Client: The target is an acyltransferase with this sequence: MLKLFVAEIRSWKIKDGVTIWFPEGVRIGRHVTINEGVFLDGFGGLSIGNHCRIAHGCSFISEDHVFDDPDTPIWQQGKRASPITLEDDVWCGCGVKVMRGVTIGRGSVIAAGSVVTRSIPPNSIAMGVPARVVRTRGTGGDRGPAA

The starting minibinder is: RRPRRGHLRLKGEAELDVEELPNGRARIRVYFNGKLVFKEERPASKATAELLQRIFFAVAYARSPQ

In silico complex, binder last:
């Protein structure tokens, strides 16, 4: 059966200090550990794929304020919401921040402290503020020293 | 805009363990700080999978004073 295979083995461990807003908007796959102090905002939707590793202090923020009109107080302009998706086998280093609408592709690694504002392709290593892809996982040919 | 319902901050560690059984059923167990605090068997179906989050968050919220 489709997603029910999630039920075959230990699915989740969510550690001390994790904060979840709008939990009905959060979906978590098999074998996910969410470490201490992680912030999960499900307002715009948040999906975490199978085997993801979320280090301590990460934040997943599926919404933000509209501020397009400088003549209106920000709190009166409403919010935008878009889903965040971590595909299977994603590793987010400690303190990573992921913004609304981002998809992090399967097998990608986000270095600690990065701020991810745009989607990351599969099998990528990304870092920085804002995060940029710096190489592909496990392939010397793409970005080897000779490139 | 959905109103803010649950604000879950764990004061401890919660674990969801789900095992699919041979007869097409699922065994759901929730642990808090290593102790089993909820268990149930249900059909291993899409409906059960969708319910896991509600079960887990309800149990974890009940154990974490807010």
């Amino acid at each position: 059966m489709l997603k029910l295979f999630v039920a075959e083995i230990r699915s989740w461990k969510i550690k001390d200090g994790v904060t979840i807003w709008f939990p009905e908007g959060v979906r978590i796959g098999r074998h996910v550990t969410i470490n201490e102090g992680v912030f999960l905002d499900g307002f715009g939707g948040l999906s975490i794929g199978n085997h993801c590793r979320i280090a301590h202090g990460c934040s997943f923020i599926s919404e933000d304020h509209v501020f397009d009109d400088p003549d209106t107080p920000i709190w009166q302009q409403g919010k935008r919401a878009s889903p965040i998706t971590l595909e299977d086998d994603v590793w987010c280093g400690c303190g990573v921040k992921v913004m609304r609408g981002v998809t992090i592709g399967r097998g990608s690694v986000i270095a600690a402290g990065s701020v991810v504002t745009r989607s990351i392709p599969p099998n990528s290593i990304a870092m920085g503020v804002p995060a940029r892809v710096v190489r592909t996982r496990g392939t010397g040919g793409d970005r080897g020293p000779a490139a | 805009r959905r109103p803010r319902r649950g604000h879950l901050r764990l004061k401890g560690e919660a674990e969801l363990d789900v095992e699919e059984l041979p007869n097409g059923r699922a065994r759901i167990r929730v642990y808090f700080n290593g102790k089993l605090v909820f268990k149930e068997e249900r059909p291993a179906s899409k409906a059960t999978a969708e319910l896991l989050q509600r079960i887990f968050f309800a149990v974890a919220y009940a154990r974490s004073p807010q």

Consultant: All structures and outcomes here come from a computer model's predictions, and none is measured in a lab.

Client: What does A14G do to the binder?

Consultant: Binder Ala14 sits in the first strand, making a backbone hydrogen bond with target Ile14. The edit is predicted to weaken binding, so the start remains the running best. No reliable pose emerges, but glycine's flexibility may make the strand harder to hold in place.

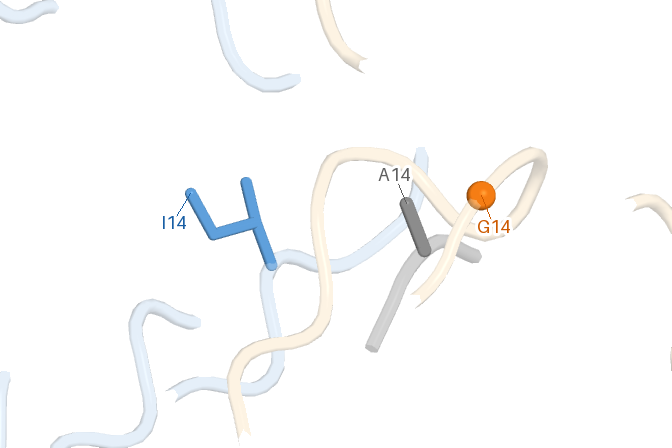
A14G laid onto the earlier pose near target Ile14, with the old side chain gray, the new one orange and target residues blue. These views use one predicted model apiece and draw its polar contacts as dashes; the text counts only contacts that most of the models share.

Client: How about E15Q with V18L?

Consultant: Both are in that strand, where Glu15 grazes target Trp12 and Lys13, and Val18 grazes target Ile9 and Arg10. Computed binding is essentially unchanged, and neither edit is kept. Gln15 rests against target Lys13, Leu18 pairs its backbone with target Arg10, and binder Leu52 reaches target Trp12. The added contacts bring no evident net benefit.

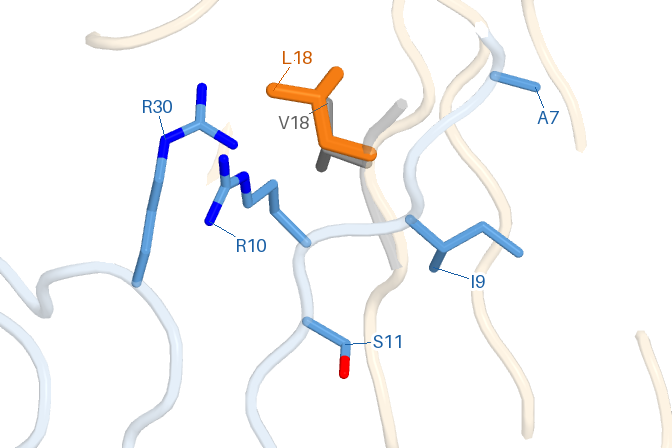
V18L among target Ala7, Ile9, Arg10, Ser11 and Arg30.

Client: And L8S together with L10M?

Consultant: These lie in the loop before the strand. Leu8 makes a backbone bond with target Ile20, while Leu10 leans on target Ile14 and bonds to the backbones of target Gly17 and Val18. Computed binding goes down, and the pair is dropped. The pose is uncertain. Losing leucine's nonpolar bulk or shape may loosen the loop, but either edit could be responsible.

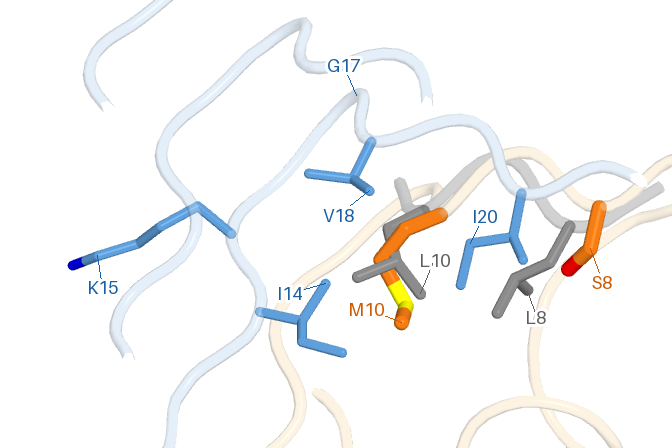
L8S and L10M with target Ile14, Lys15, Gly17, Val18 and Ile20.

Client: What happens with H7M?

Consultant: His7, in the same loop, lies against target Trp21 and hydrogen-bonds to it. Predicted binding stays about level, and the edit is not kept. Methionine's side chain cannot make a comparable bond, suggesting that it is dispensable, though this design's pose is too uncertain to confirm that.

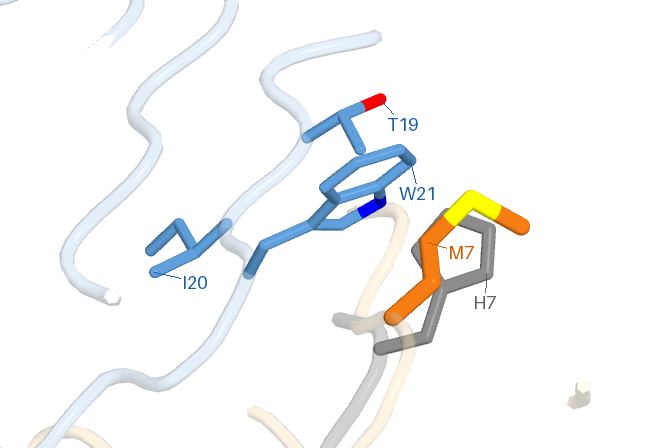
H7M near target Thr19, Ile20 and Trp21.

Client: What about K11S?

Consultant: Loop residue Lys11 only brushes target Asp16. The edit has no appreciable effect on computed binding and is left behind. Serine brushes the same residue, so the lysine's charge probably contributes little.

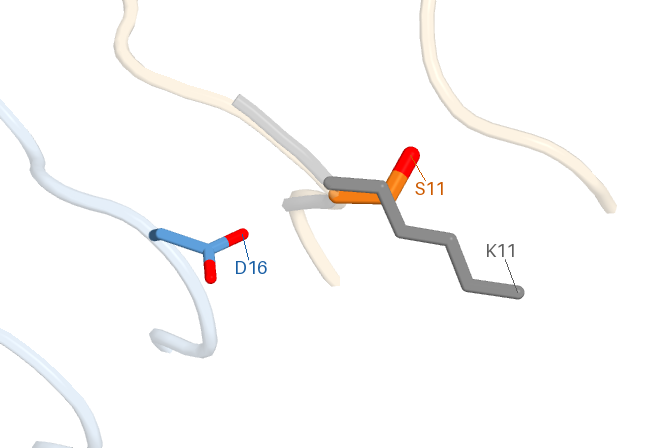
K11S beside target Asp16.

Client: Suppose we combine A14V and L16A?

Consultant: Ala14 pairs with target Ile14, and its strand neighbor Leu16 meets target Trp12 through both backbone and side chain. The design is predicted to bind about as well as the start, which remains the running best. Both backbone pairings survive. Ala16 gives up the side-chain contact, and Gly12 loses a backbone bond to target Asp16, but binder Leu52 reaches target Trp12 and binder Asp17 meets target Ser11. The strand seems to tolerate different side chains while its pairing holds.

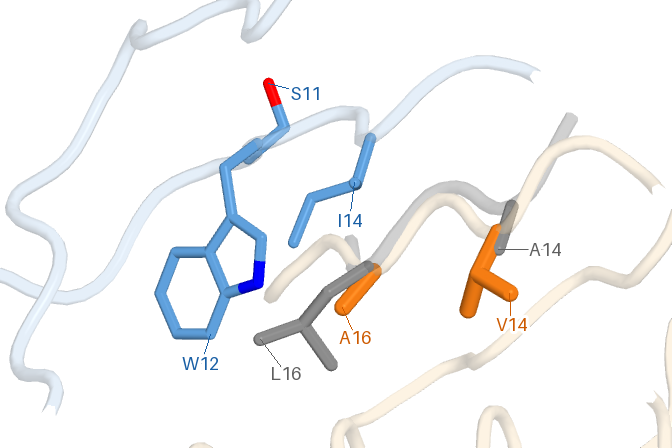
A14V and L16A along target Ser11, Trp12 and Ile14.

Client: How do R4L and L10F fare?

Consultant: Arg4, in the opening loop, rests on target Trp21 and Phe22, and Leu10 on target Ile14. Computed binding hardly moves, so neither edit is carried forward. Leu4 finds no stable partner, while Phe10 keeps its backbone bonds and spreads over target Ile14, Val18 and Ile20. That nonpolar patch apparently has room for a ring, though a gain there could mask a loss at position 4.

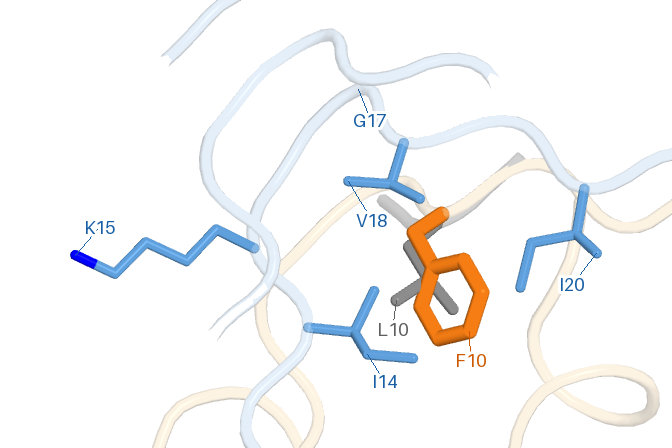
L10F with target Ile14, Lys15, Gly17, Val18 and Ile20.

Client: What follows from E20D plus A49D?

Consultant: Neither Glu20 in the strand nor Ala49 in the helix has a lasting contact with the target. Together the edits are predicted to strengthen binding greatly, and this becomes the running best. Asp20 pairs its backbone with target Glu8, despite their like charges, and forms a salt bridge with target Arg10. Asp49 bridges to target Arg10 and Arg30 and lies against target Trp12. Binder Val18, Glu19 and Ala47 also gain contacts around target Ile9 and Arg10. Matching acids to these arginines probably anchors this end, although the credit cannot be divided.

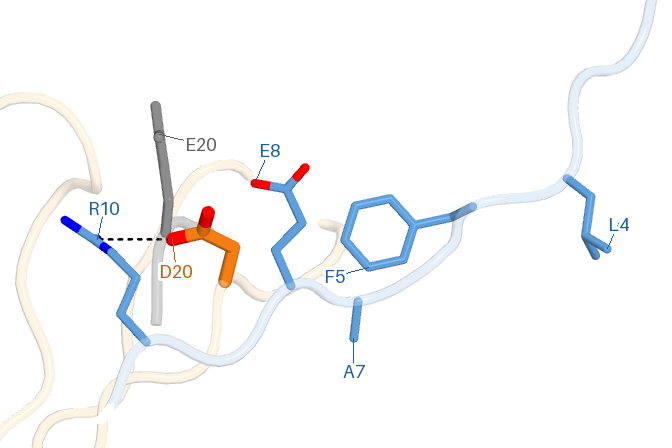
E20D near target Leu4, Phe5, Ala7, Glu8 and Arg10.

Client: On that design, what does R5E do?

Consultant: Arg5, in the opening loop, only skims target Trp21 and Phe22. Computed binding falls sharply, and the edit is discarded. Glu5 has no persistent target contact. The charge reversal may matter, but such sparse contacts do not explain so large a drop.

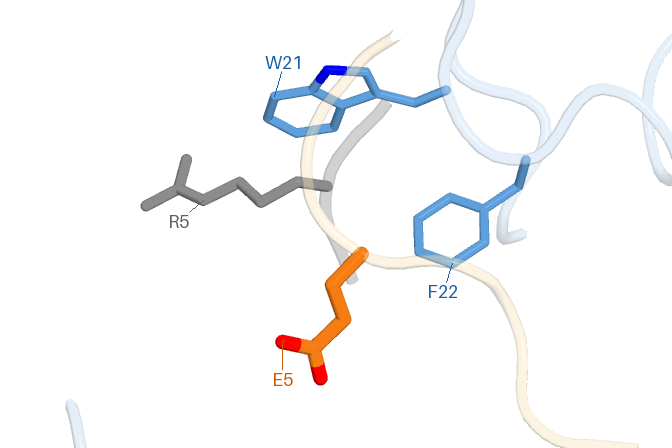
R5E near target Trp21 and Phe22.

Client: And G12L?

Consultant: Gly12, in the loop leading into the strand, uses its backbone to hydrogen-bond with target Asp16. Leucine is predicted to destabilize the complex severely, so glycine stays. There is no trustworthy pose to inspect. The turn may need a backbone shape that glycine adopts easily, or may lack room for leucine.

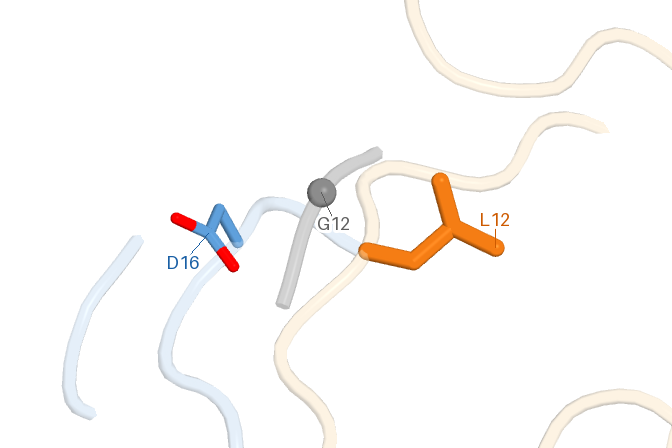
G12L beside target Asp16.

Client: What about E13D?

Consultant: In the running best, loop residue Glu13 lies against target Lys15. The design is predicted to bind more weakly and is set aside. Asp13 keeps that contact and bonds to the backbone of target Asp16, but sits near target Glu36. Binder Asp49 also loses target Trp12, and binder Phe57 loses target Ile14 and Ile28. Charge repulsion and looser helix packing are plausible causes.

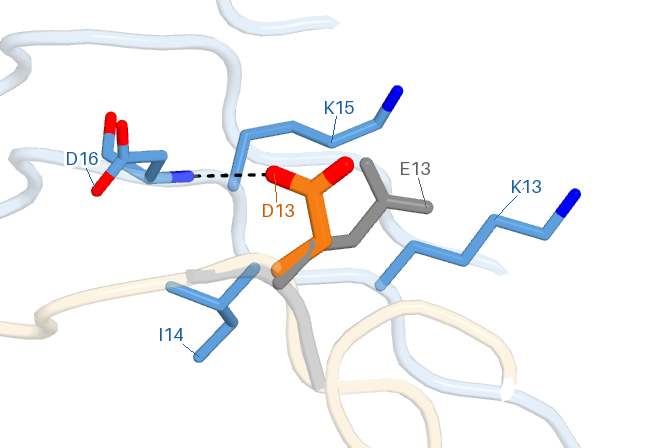
E13D with target Lys13, Ile14, Lys15 and Asp16.

Client: What if E13D comes with D49E?

Consultant: Glu13 starts against target Lys15, and Asp49 bridges to target Arg10 and Arg30. Computed binding goes down relative to the running best, and both edits are dropped. Asp13 again approaches target Glu36, and Phe57 loses the same contacts. Glu49 holds no salt bridge, suggesting that the shorter aspartate fits better. Still, E13D alone gives a similar decline, so D49E has no demonstrated cost of its own.

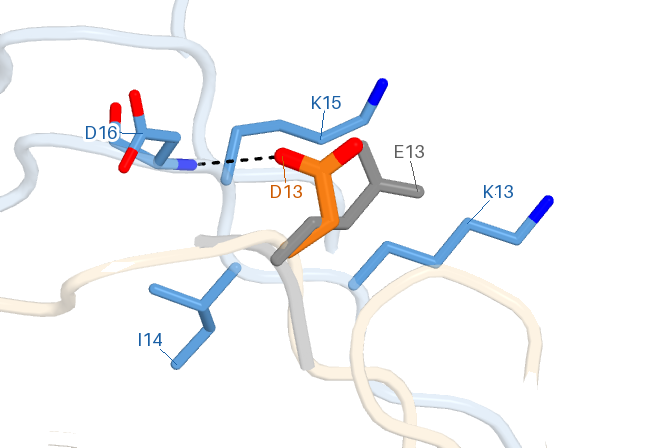
E13D in the paired design, with target Lys13, Ile14, Lys15 and Asp16.

Client: How about D20V and F56H?

Consultant: Asp20 engages target Glu8 and Arg10, while Phe56 in the helix covers target Trp12, Lys13 and Ile14. The pair is predicted to weaken binding greatly and is not kept. Val20 merely grazes target Ala7 and Glu8. His56 sits by target Pro23 and Glu24 instead, and binder Arg54 comes up against the like-charged target Arg27. Losing both a salt bridge and a nonpolar contact seems to shift the binder, with neither edit isolated as the cause.

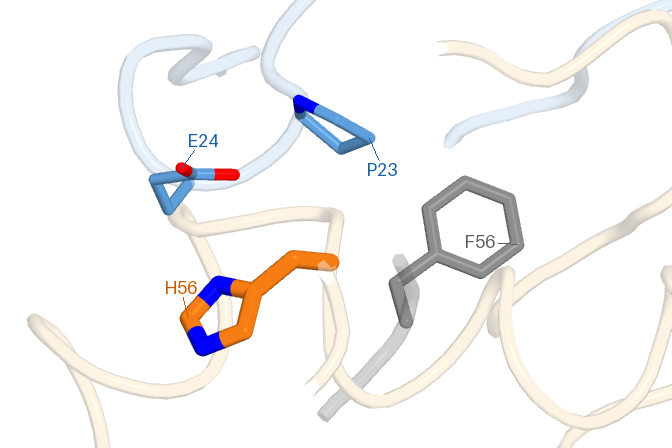
F56H near target Pro23 and Glu24, with the old binder laid onto the new pose.

Client: What comes of Q53L with F57M?

Consultant: Both are in the helix. Gln53 hydrogen-bonds to the backbones of target Val26 and Ile28 and rests on target Arg27, while Phe57 contacts target Ile14, Ile20, Pro23 and Ile28. Computed binding drops steeply, so the running best stands. Leu53 touches target Trp12 and Val26 but lacks the amide for those bonds, and Met57 retains only target Ile20 and Pro23. Either the lost bonds or the reduced nonpolar coverage could account for it.

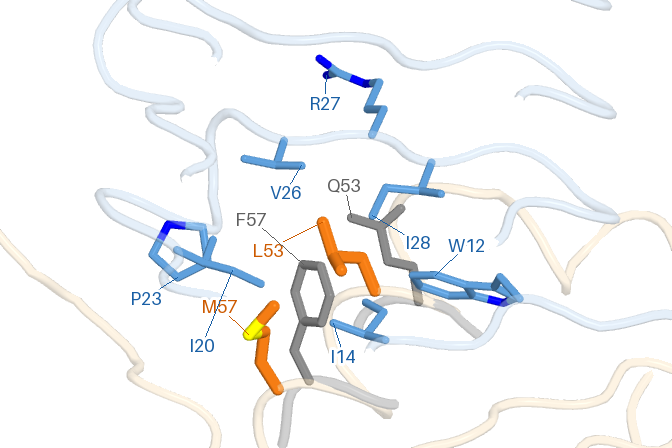
Q53L and F57M among target Trp12, Ile14, Ile20, Pro23, Val26, Arg27 and Ile28.

Client: What does E15Q do by itself?

Consultant: Strand residue Glu15 now lies against target Lys13. The edit is predicted to stabilize the complex, giving a new running best. Gln15 keeps that contact and hydrogen-bonds to target Ser11, as does binder Asp17. These bonds may explain the gain. The earlier neutral result includes V18L and lacks both new aspartates, so the benefit appears to depend on context.

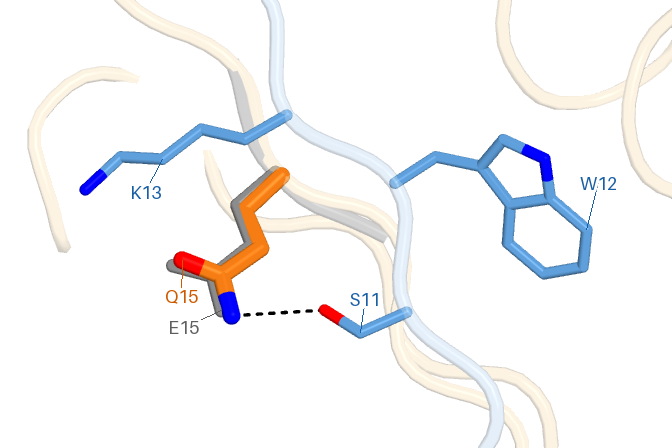
E15Q with target Ser11, Trp12 and Lys13.

Client: And H7I?

Consultant: His7 still rests on target Trp21 from the loop. Computed binding holds about steady, and histidine is retained. Isoleucine makes the same contact, while binder Gln53 loses some contact with target Ile28. With the methionine result, this suggests that the histidine ring is not essential.

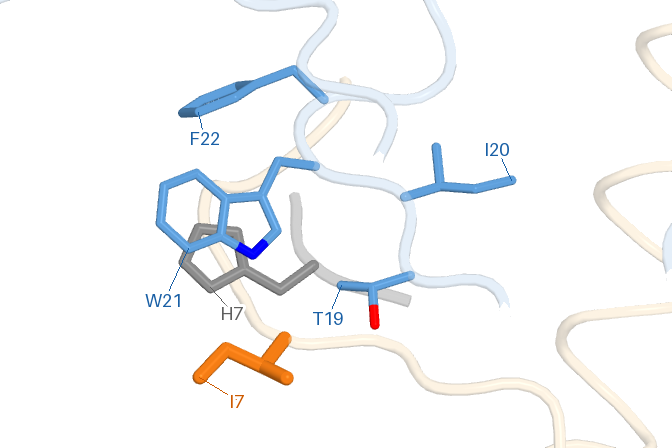
H7I near target Thr19, Ile20, Trp21 and Phe22.

Client: What about R4D with E50Y?

Consultant: In the running best, neither Arg4 in the loop nor Glu50 in the helix holds a consistent target contact. This design is predicted to bind more tightly, and both edits are kept. Asp4 remains unengaged, while Tyr50 lies against target Arg27 and bonds to the backbone of target Glu24. Binder Val18 gains target Trp12 and binder Tyr61 gains target Ile14, though the Leu8 bond to target Ile20, the Gln15 contact with target Lys13 and the Asp17 bond to target Ser11 disappear. Tyrosine's ring and hydroxyl offer a plausible explanation, but the edits are not separated.

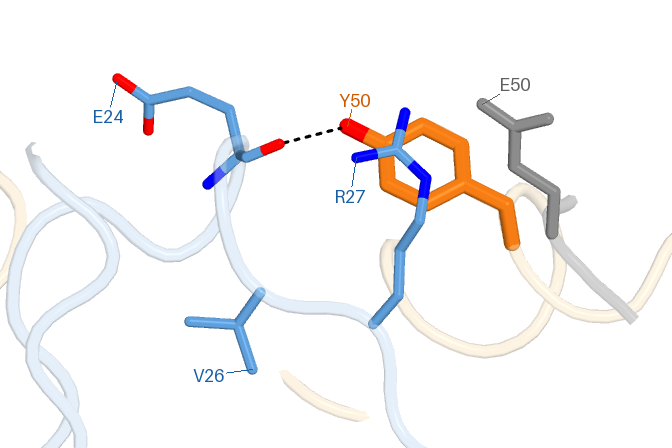
E50Y with target Glu24, Val26 and Arg27.

Client: Which design is best overall?

Consultant: That one, carrying R4D, E15Q, E20D, A49D and E50Y. It has a confidently modelled interface and is predicted to bind far more tightly than the start. Its sequence is: RRPDRGHLRLKGEAQLDVEDLPNGRARIRVYFNGKLVFKEERPASKATDYLLQRIFFAVAYARSPQ

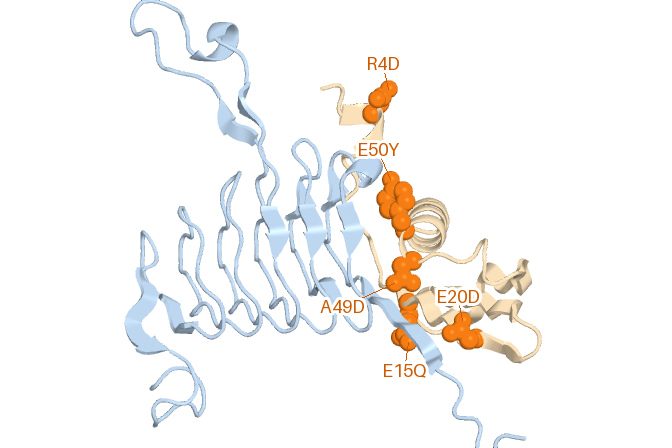
The final complex, with the target pale blue, the binder pale orange and side chains that differ from the start as orange spheres.

Client: So what does this target want from a binder?

Consultant: The predictions favor a loop and strand that pair with the target's backbone from Arg10 to Val18, through binder positions 10, 12, 14, 16 and 18. They favor glycine at 12, leucine or phenylalanine at 10, glutamate at 13 and, in this setting, glutamine at 15. Aspartates at binder positions 20 and 49 together suit target Arg10 and Arg30.

On the binder's helix, they favor phenylalanines at 56 and 57 over the nonpolar surface around target Trp12, Ile14, Ile20 and Ile28, an amide at 53 for backbone bonding, and probably tyrosine at 50 beside target Arg27. Much of that evidence comes from paired edits. Binder positions 4, 7 and 11 look tolerant.

The predictions argue against glycine at binder position 14, leucine at 12, aspartate at 13 and glutamate at 5, and against the pairs L8S with L10M, D20V with F56H, and Q53L with F57M.